Changing a nanobody against cytochrome b-c1 complex subunit 7

The target is cytochrome b-c1 complex subunit 7 from Pezizales: MSLAPVKNMLQKVWSTRTGSILREKYKDLAGYRKIGLLGDDLISEEDPVVQQALKRLPPKASYDRVYRMRRAMQCSLSHTLLPPNEQTKPEEDIPYLQPYINELLREKAEREELDALSKRK

The starting nanobody, numbered sequentially rather than by an antibody scheme, is: EVQLVESGGGLVQPGGSLRLSCAASGRTSSLGFYGWFRQAPGQEREFVALIDTNIGLTDYSDSAKGRFTISRDNAKNTVYLQMNSLKPEDTGVYFCAAKRSVSSLTSYWGQGTQVTVSS

Modelled complex:
Amino acid sequence: MSLAPVKNMLQKVWSTRTGSILREKYKDLAGYRKIGLLGDDLISEEDPVVQQALKRLPPKASYDRVYRMRRAMQCSLSHTLLPPNEQTKPEEDIPYLQPYINELLREKAEREELDALSKRK
Amino acid sequence: EVQLVESGGGLVQPGGSLRLSCAASGRTSSLGFYGWFRQAPGQEREFVALIDTNIGLTDYSDSAKGRFTISRDNAKNTVYLQMNSLKPEDTGVYFCAAKRSVSSLTSYWGQGTQVTVSS
């Protein structure tokens, strides 16, 4: 809550044209696309909300995620990159997990709000 | 600071079966994937099987499909590889691997267990 104004401003910057260009440049420099990963593949699974979000993925998204991880591990073992035509293209790098994370955070906030109202009654 | 310890390797005849075990200890609660890889002498490590910890989806190499089964016991933090219809080509050191999405390029590896399929 105390970080909400800063978080909102950062989200606004990331949604601008300049922010969009910076995000794409940063993703390229991070190198995960060269081994066939998506940006959302890097989201930490230590957070219970993320673990719950993973359970909400459509079956195809879940299967594709397992395949991307298999492929990335093989690249790491071989100390190689994917051929350029197999590397993740910017248009393929969809934030497929973040919407479910956001949904779960909204549900948690709603539950906490309802619980607080019950205690005041 | 995850430790993986494989066991269950050994000598077996062609057509035989083995069940490998991989016990995980340390900070295992957020590991997103477990897998098995193998290495024949003079060869690079190659993928055998992978299981995700979320819903238990599996993937196999072409050589493993239909013969090998990866499974997981959440209560024991243990991953298994049931190997059936073994062939001499399956001979090698089998490594358990695990991966945490926090450092998506970082993998944890065991020290390996030897599987020998001898005609």
């Amino acid at each position: 809550m105390s970080l909400a104004p800063v978080k909102n401003m950062l989200q606004k910057v990331w949604s601008t044209r300049t922010g969009s260009i910076l995000r794409e440049k940063y993703k390229d420099l991070a190198g995960y696309r060269k081994i066939g990963l998506l940006g959302d593949d890097l989201i930490s699974e230590e957070d219970p909300v993320v673990q719950q979000a993973l359970k909400r993925l459509p079956p195809k998204a879940s299967y594709d995620r397992v395949y991307r991880m298999r492929r990335a591990m093989q690249c790491s073992l071989s100390h190689t990159l994917l051929p350029p035509n197999e590397q993740t293209k910017p248009e393929e790098d969809i934030p497929y997990l973040q919407p479910y994370i956001n949904e779960l955070l909204r549900e948690k906030a709603e539950r906490e709000e309802l619980d607080a109202l019950s205690k005041r009654k | 600071e995850v430790q993986l310890v494989e066991s269950g390797g050994g000598l077996v005849q062609p057509g035989g079966s083995l069940r490998l075990s991989c016990a995980a200890s340390g900070r295992t609660s957020s590991l997103g994937f477990y897998g098995w890889f193998r290495q024949a002498p003079g060869q690079e490590r190659e993928f055998v099987a992978l299981i995700d910890t979320n819903i238990g989806l599996t993937d196999y190499s072409d050589s493993a499909k239909g013969r090998f089964t990866i499974s997981r016991d959440n209560a024991k933090n243990t991953v298994y590889l049931q190997m059936n219809s073994l062939k001499p080509e399956d001979t090698g050191v089998y490594f358990c691997a695990a991966k945490r999405s926090v450092s998506s390029l970082t993998s944890y590896w065991g020290q390996g267990t030897q599987v020998t399929v001898s005609s």

Every structure here, and every verdict on whether a change helps or harms binding, is computed rather than measured.

1. Q: What do F33W+V102G do to target engagement? A: Engagement is predicted to strengthen, and this variant becomes the incumbent. In CDR1, Trp33 covers the same target residues as phenylalanine did, Arg65, Val66 and Met69, with a broader ring. In CDR3, Val102 rested on target Ser44, whereas glycine only grazes Leu42 to Ser44. Binder Leu105 gains target Tyr32, while binder Ser101 loses its hydrogen bond to the target's Ile43 backbone. Either the larger ring or the more flexible loop could be responsible.

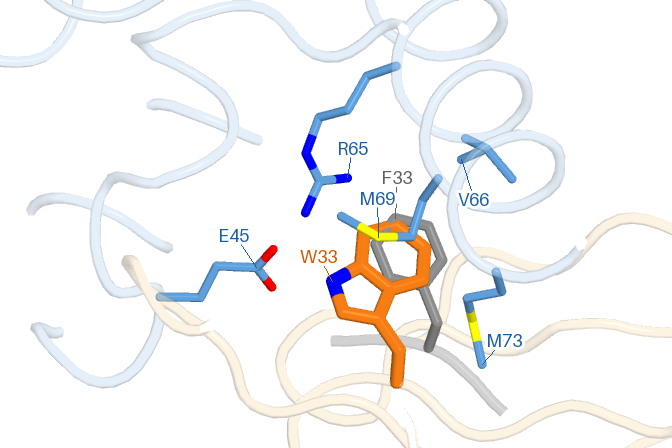
F33W beside target Arg65, Val66 and Met69, with the old side chain gray, the new one orange and target residues blue. In every panel, a dashed line is a polar contact in that particular model; the text follows the consensus of the predictions, so the two can differ.

2. Q: How does complex formation respond to N54P+G102V? A: It is predicted to be strongly disfavoured. In CDR2, Asn54 lay against target Glu45 and Gln51; proline, lacking the polar amide, meets target Leu54 instead. Val102 reaches target Leu37, Asp41 and Met69, but binder Ser101 loses its hold on target Glu45. The new hydrophobic contacts may come at the price of polar ones.

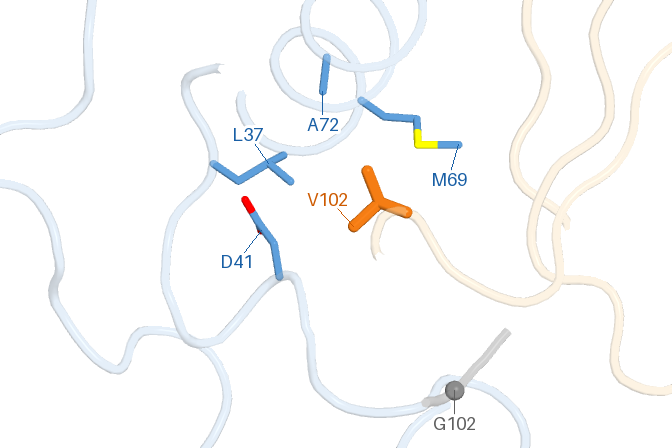
G102V near target Leu37, Asp41 and Met69, with the old binder laid onto the new pose.

3. Q: Imagine the incumbent with only S101T+S107D added. How would its affinity compare? A: Predicted affinity is lower. In CDR3, Thr101 keeps serine's hydrogen bond to the target's Glu45 backbone and adds one to Ile43, while Asp107 turns a glancing contact into a hydrogen bond with target Ser76. However, packing is lost at target Ile35, Glu45, Met73 and Gln74. Extra hydrogen bonds apparently fail to make up for it.

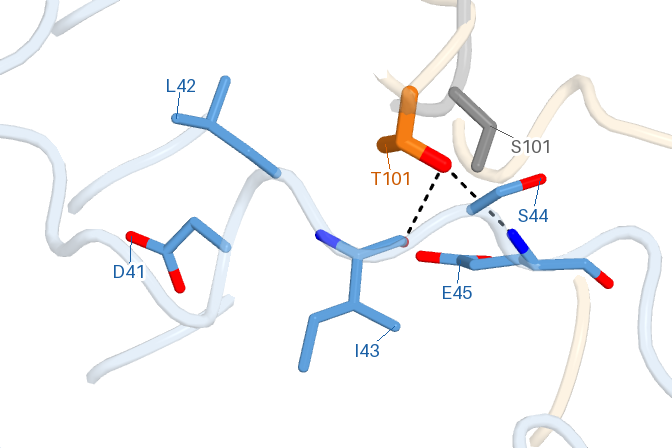
S101T alongside the target stretch from Asp41 to Glu45.

4. Q: How do D59I+S101Y alter recognition of the target? A: Predicted recognition worsens greatly, and the binder cannot be placed reliably. Isoleucine cannot keep the salt bridge from CDR2's Asp59 to target Arg70, and tyrosine puts a large ring where Ser101 fitted against the target's Glu45 backbone. Either could be costly.

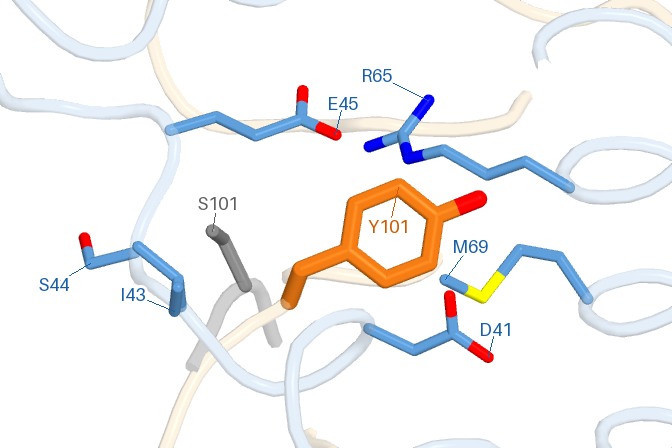
S101Y with target Ile43, Ser44, Glu45 and Arg65.

5. Q: What consequence would Y34F+L57F have for engagement? A: Stronger engagement is predicted, giving a new incumbent. Binder position 34, in CDR1, makes no consistent target contact with or without its hydroxyl. In CDR2, Leu57 lay on target Val66, and Phe57 lies on Ser62 instead. A flat ring may suit this helical surface, though an indirect effect from position 34 is also possible.

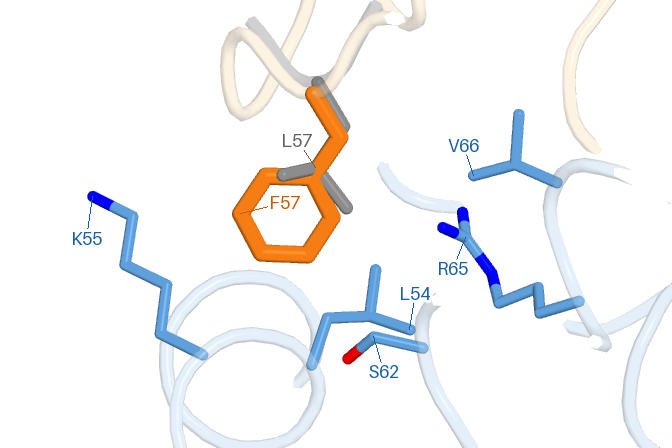
L57F among target Leu54, Lys55, Ser62 and Val66.

6. Q: What follows for complex formation from S101K+S103F? A: It is predicted to be heavily disfavoured, with no dependable binding arrangement. Binder Ser101 hydrogen-bonded to the target's Glu45 backbone, and Ser103 just brushed target Leu42. Lysine might seem a natural partner for glutamate, but two large side chains may be more than this part of CDR3 can accommodate.

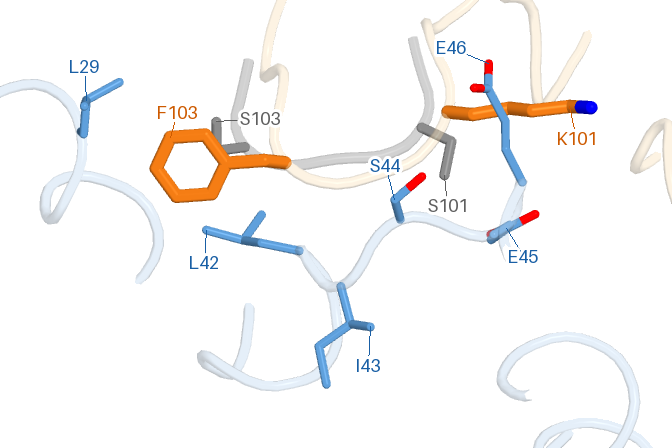
S103F and S101K beside target Leu42 to Glu46.

7. Q: Suppose a binder differs from the incumbent only by D52T+F57L. Where does its affinity stand? A: Far lower by prediction, and its position on the target is uncertain. Threonine relieves the like-charge encounter between CDR2's Asp52 and target Glu45, but forfeits the salt bridge to target Arg65. Leucine replaces the ring on target Ser62. Since earlier designs docked with Leu57, the missing salt bridge is the likelier cause.

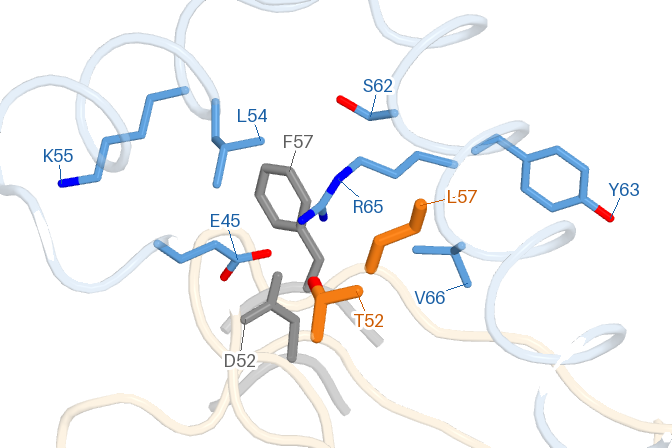
F57L and D52T with target Glu45, Ser62, Arg65 and Val66.

8. Q: What happens to recognition with D59I+G102M? A: It is predicted to deteriorate sharply, and the binder shifts. Ile59 packs against target Tyr63, Val66, Tyr67 and Arg70, but the salt bridge to Arg70 is gone. Met102 reaches target Asp41, Arg65, Arg68 and Met69, far beyond glycine's light touch, and its backbone hydrogen-bonds to target Glu45. Contacts elsewhere with target Met73 and Gln74 disappear, so more local packing need not mean a better overall fit.

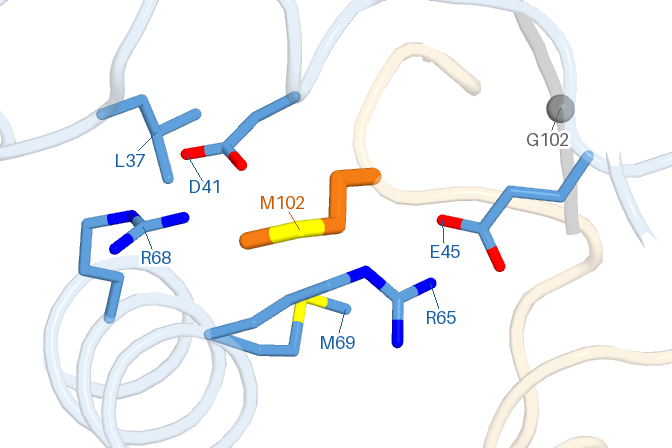
G102M near target Asp41, Arg65, Arg68 and Met69, with the old binder laid onto the new pose.

9. Q: How should I55V+G56D affect engagement? A: Engagement is probably stronger, and the variant takes over as incumbent. In CDR2, the smaller Val55 retains isoleucine's contacts with target Gln51, Leu54 and Lys55. Asp56, like glycine before it, has no steady partner. Binder Phe57 gains target Leu54, while binder Asp59 leaves target Val66. The loop may settle more comfortably, but the contacts do not clearly explain the gain.

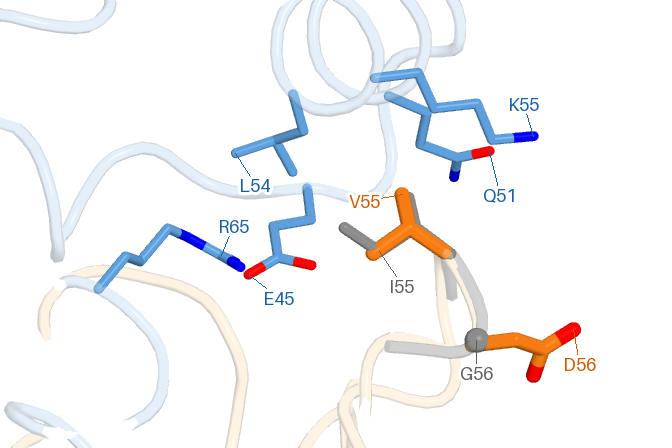
I55V and G56D near target Gln51, Leu54 and Lys55.

10. Q: What is the outcome of T28S+G102V for complex formation? A: It is predicted to be much less favourable. CDR1 position 28 stays clear of the target with either residue. Val102 presses on target Leu37, Asp41, Leu42 and Met69, and the binder moves, losing contacts with target Leu54, Lys55 and Met73. Although not tested alone, valine is the natural suspect, perhaps wedging into a space that glycine leaves free.

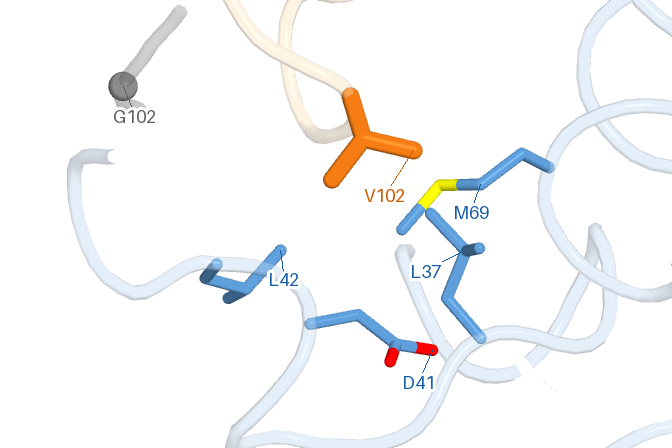
G102V with target Leu37, Asp41, Leu42 and Met69, the old binder laid onto the new pose.

11. Q: Picture the incumbent carrying N54R+G102P. How does its affinity compare? A: The prediction is much lower affinity, without a trustworthy pose. Binder Asn54 hydrogen-bonded to target Glu45 and touched Gln51; arginine offers a complementary charge but is much longer. Proline stiffens CDR3 where glycine skimmed target Leu42 to Ser44. Either change might spoil the fit.

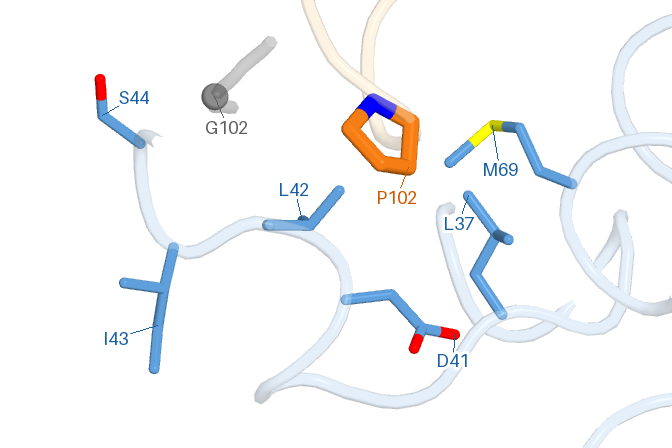
G102P near target Leu42, Ile43 and Ser44, with the variant laid onto the earlier design's pose.

12. Q: How is recognition affected by D52S+L105F? A: It is predicted to become far worse. Ser52 gives up the salt bridge to target Arg65 and merely brushes target Glu45. In CDR3, Phe105 meets the same hydrophobic target residues as leucine: Tyr32, Ile35 and Leu42. CDR2 also loses packing on target Leu54, Lys55 and Met69. This again suggests that Asp52 anchors its loop, though the larger ring could contribute.

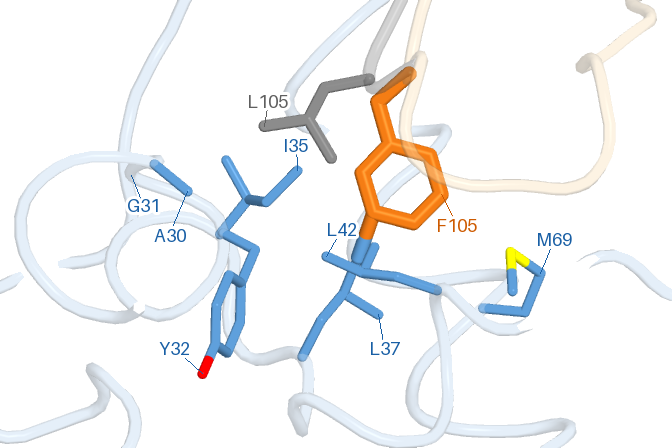
L105F against target Tyr32, Ile35 and Leu42.

13. Q: What would S30T+S101R mean for engagement? A: Much weaker engagement is expected, and no convincing pose emerges. In CDR1, Ser30 only grazed target Glu46, so an added methyl seems a modest change. Arginine is a drastic replacement for Ser101 at the target's Glu45 backbone. As with lysine, excess size may outweigh any attraction to the nearby acids.

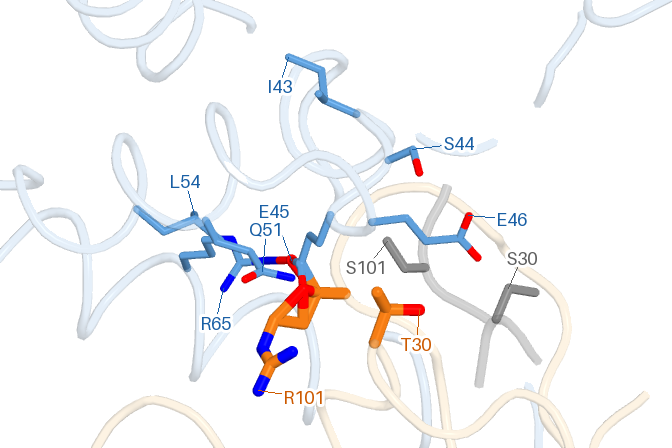
S101R and S30T with target Ser44, Glu45 and Glu46.

14. Q: Where do W33Y+S101D leave complex formation? A: Strongly disfavoured, according to the prediction. Tyr33 hydrogen-bonds to target Glu45 and Arg65 and keeps Met69, but lacks tryptophan's packing on Arg65 and Val66. Asp101 preserves the bond to the target's Glu45 backbone while bringing a negative charge to an acidic loop. CDR2 loses contacts with target Gln51, Leu54 and Lys55. Reduced packing and charge repulsion are both plausible causes.

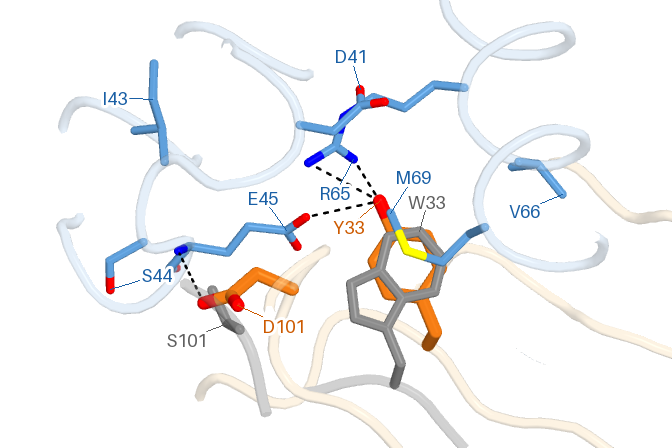
W33Y and S101D among target Ser44, Glu45, Arg65, Val66 and Met69.

15. Q: If N54S+G102R are the only differences from the incumbent, what becomes of affinity? A: Predicted affinity falls steeply, and the binder finds no secure placement. Serine may be too short to reproduce Asn54's hydrogen bond to target Glu45. Arginine introduces bulk where Gly102 passed close to target Leu42 to Ser44. The two effects cannot be separated.

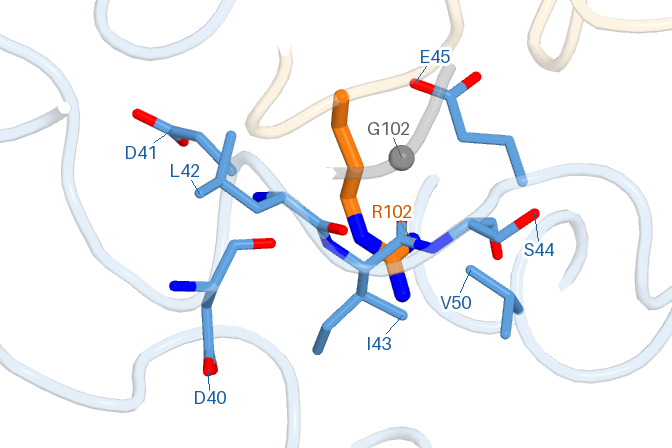
G102R beside target Asp40 to Glu45, with the variant laid onto the earlier design's pose.

16. Q: How do W33Y+T58L change the way the binder recognises the target? A: Modelled recognition is much poorer. Tyr33 again trades packing on target Arg65 and Val66 for hydrogen bonds to Glu45 and Arg65. In CDR2, Thr58 hardly reached target Val66, and leucine makes no lasting contact. With tyrosine faring badly alongside different partner changes, this patch appears to prefer a broad, largely nonpolar ring.

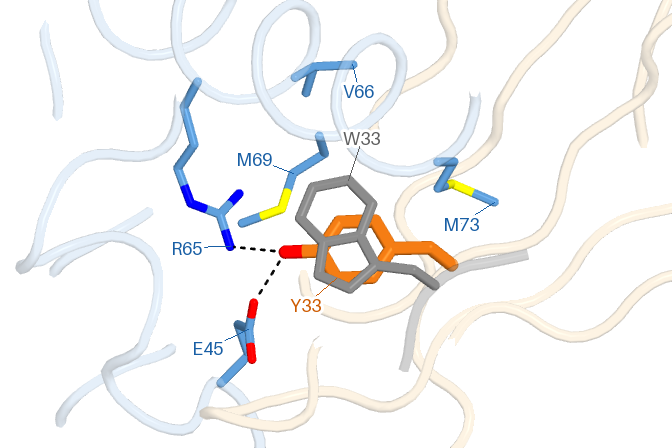
W33Y with target Glu45, Arg65, Val66 and Met69.

17. Q: What do F57R+D59P imply for engagement? A: It is probably far weaker, and the modelled pose is unreliable. Phe57 rested on target Leu54 and Lys55, so arginine brings positive charge toward a lysine. Pro59 removes the salt bridge to target Arg70 and constrains the backbone. Both changes seem ill suited to this basic surface.

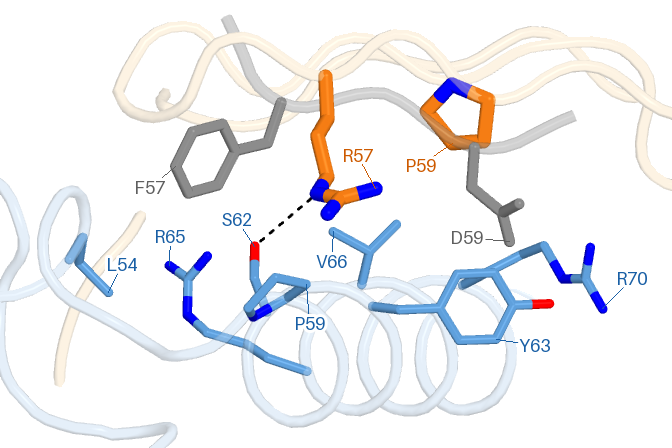
F57R and D59P near target Leu54, Ser62, Val66 and Arg70.

18. Q: How does complex formation fare with D59E+K99I? A: It is predicted to suffer badly, with no well-defined pose. Glutamate keeps the charge that paired Asp59 with target Arg70 but lengthens its reach. In CDR3, Lys99 lay along target Met69 and Met73, which short, branched isoleucine may be unable to match. Preserving charge or hydrophobic surface may not suffice when shape changes.

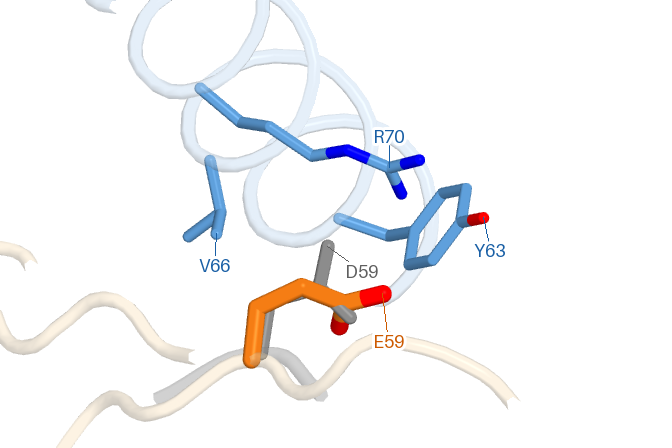
D59E beside target Tyr63, Val66 and Arg70.

19. Q: Consider the incumbent with N54L+G102N. How would its affinity compare? A: It is computed to be far lower, and the binder's placement is doubtful. Leucine resembles Asn54 in size but cannot form its hydrogen bond to target Glu45. Asn102 adds a side chain beside target Leu42 to Ser44, where a polar group may fit no better than a nonpolar one.

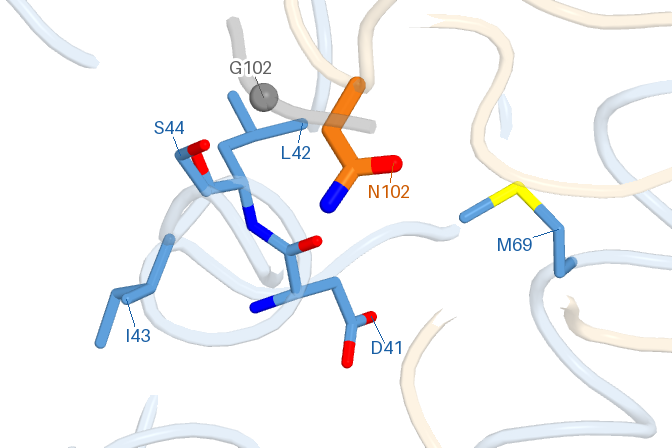
G102N near target Asp41 to Ser44, with the variant laid onto the earlier design's pose.

The best design overall is variant 9, which carries F33W+Y34F+I55V+G56D+L57F+V102G. It has a confidently modelled interface and is predicted to bind far better than the start.

Its sequence is: EVQLVESGGGLVQPGGSLRLSCAASGRTSSLGWFGWFRQAPGQEREFVALIDTNVDFTDYSDSAKGRFTISRDNAKNTVYLQMNSLKPEDTGVYFCAAKRSGSSLTSYWGQGTQVTVSS

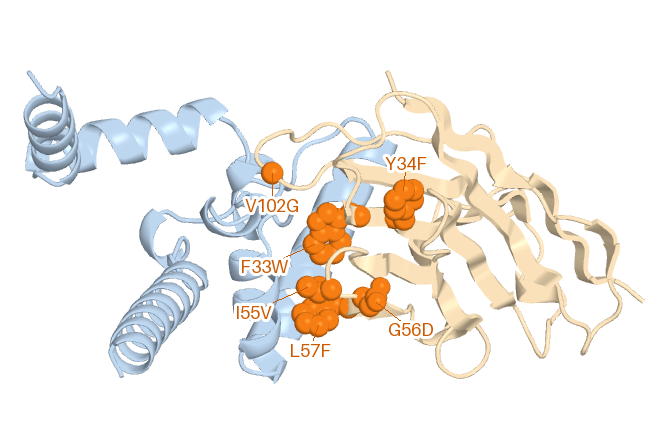
The final complex, with the target pale blue, the binder pale orange and side chains that differ from the start as orange spheres.

What does this target want? Because changes came in pairs, each preference is an inference. The predictions favor a hydrophobic core, with binder Trp33 over target Arg65, Val66 and Met69, and binder Leu50 and Lys99 against target Met69 and Met73. Framework Phe37, Phe47 and Trp109 extend it to target Arg70, Gln74 and Leu77. At the edges, binder Val55 and Phe57 cover target Leu54 and Lys55, and binder Leu105 meets target Tyr32, Ile35 and Leu42.

They also favor short polar side chains: binder Asp52 and Asp59 paired with target Arg65 and Arg70, and binder Asn54 and Ser101 hydrogen-bonded to target Glu45. Glycine is preferred at binder position 102. By these predictions, it is best to avoid disturbing either salt bridge, replacing Asn54, enlarging positions 101 and 102, or trading Trp33's packing for hydrogen bonds.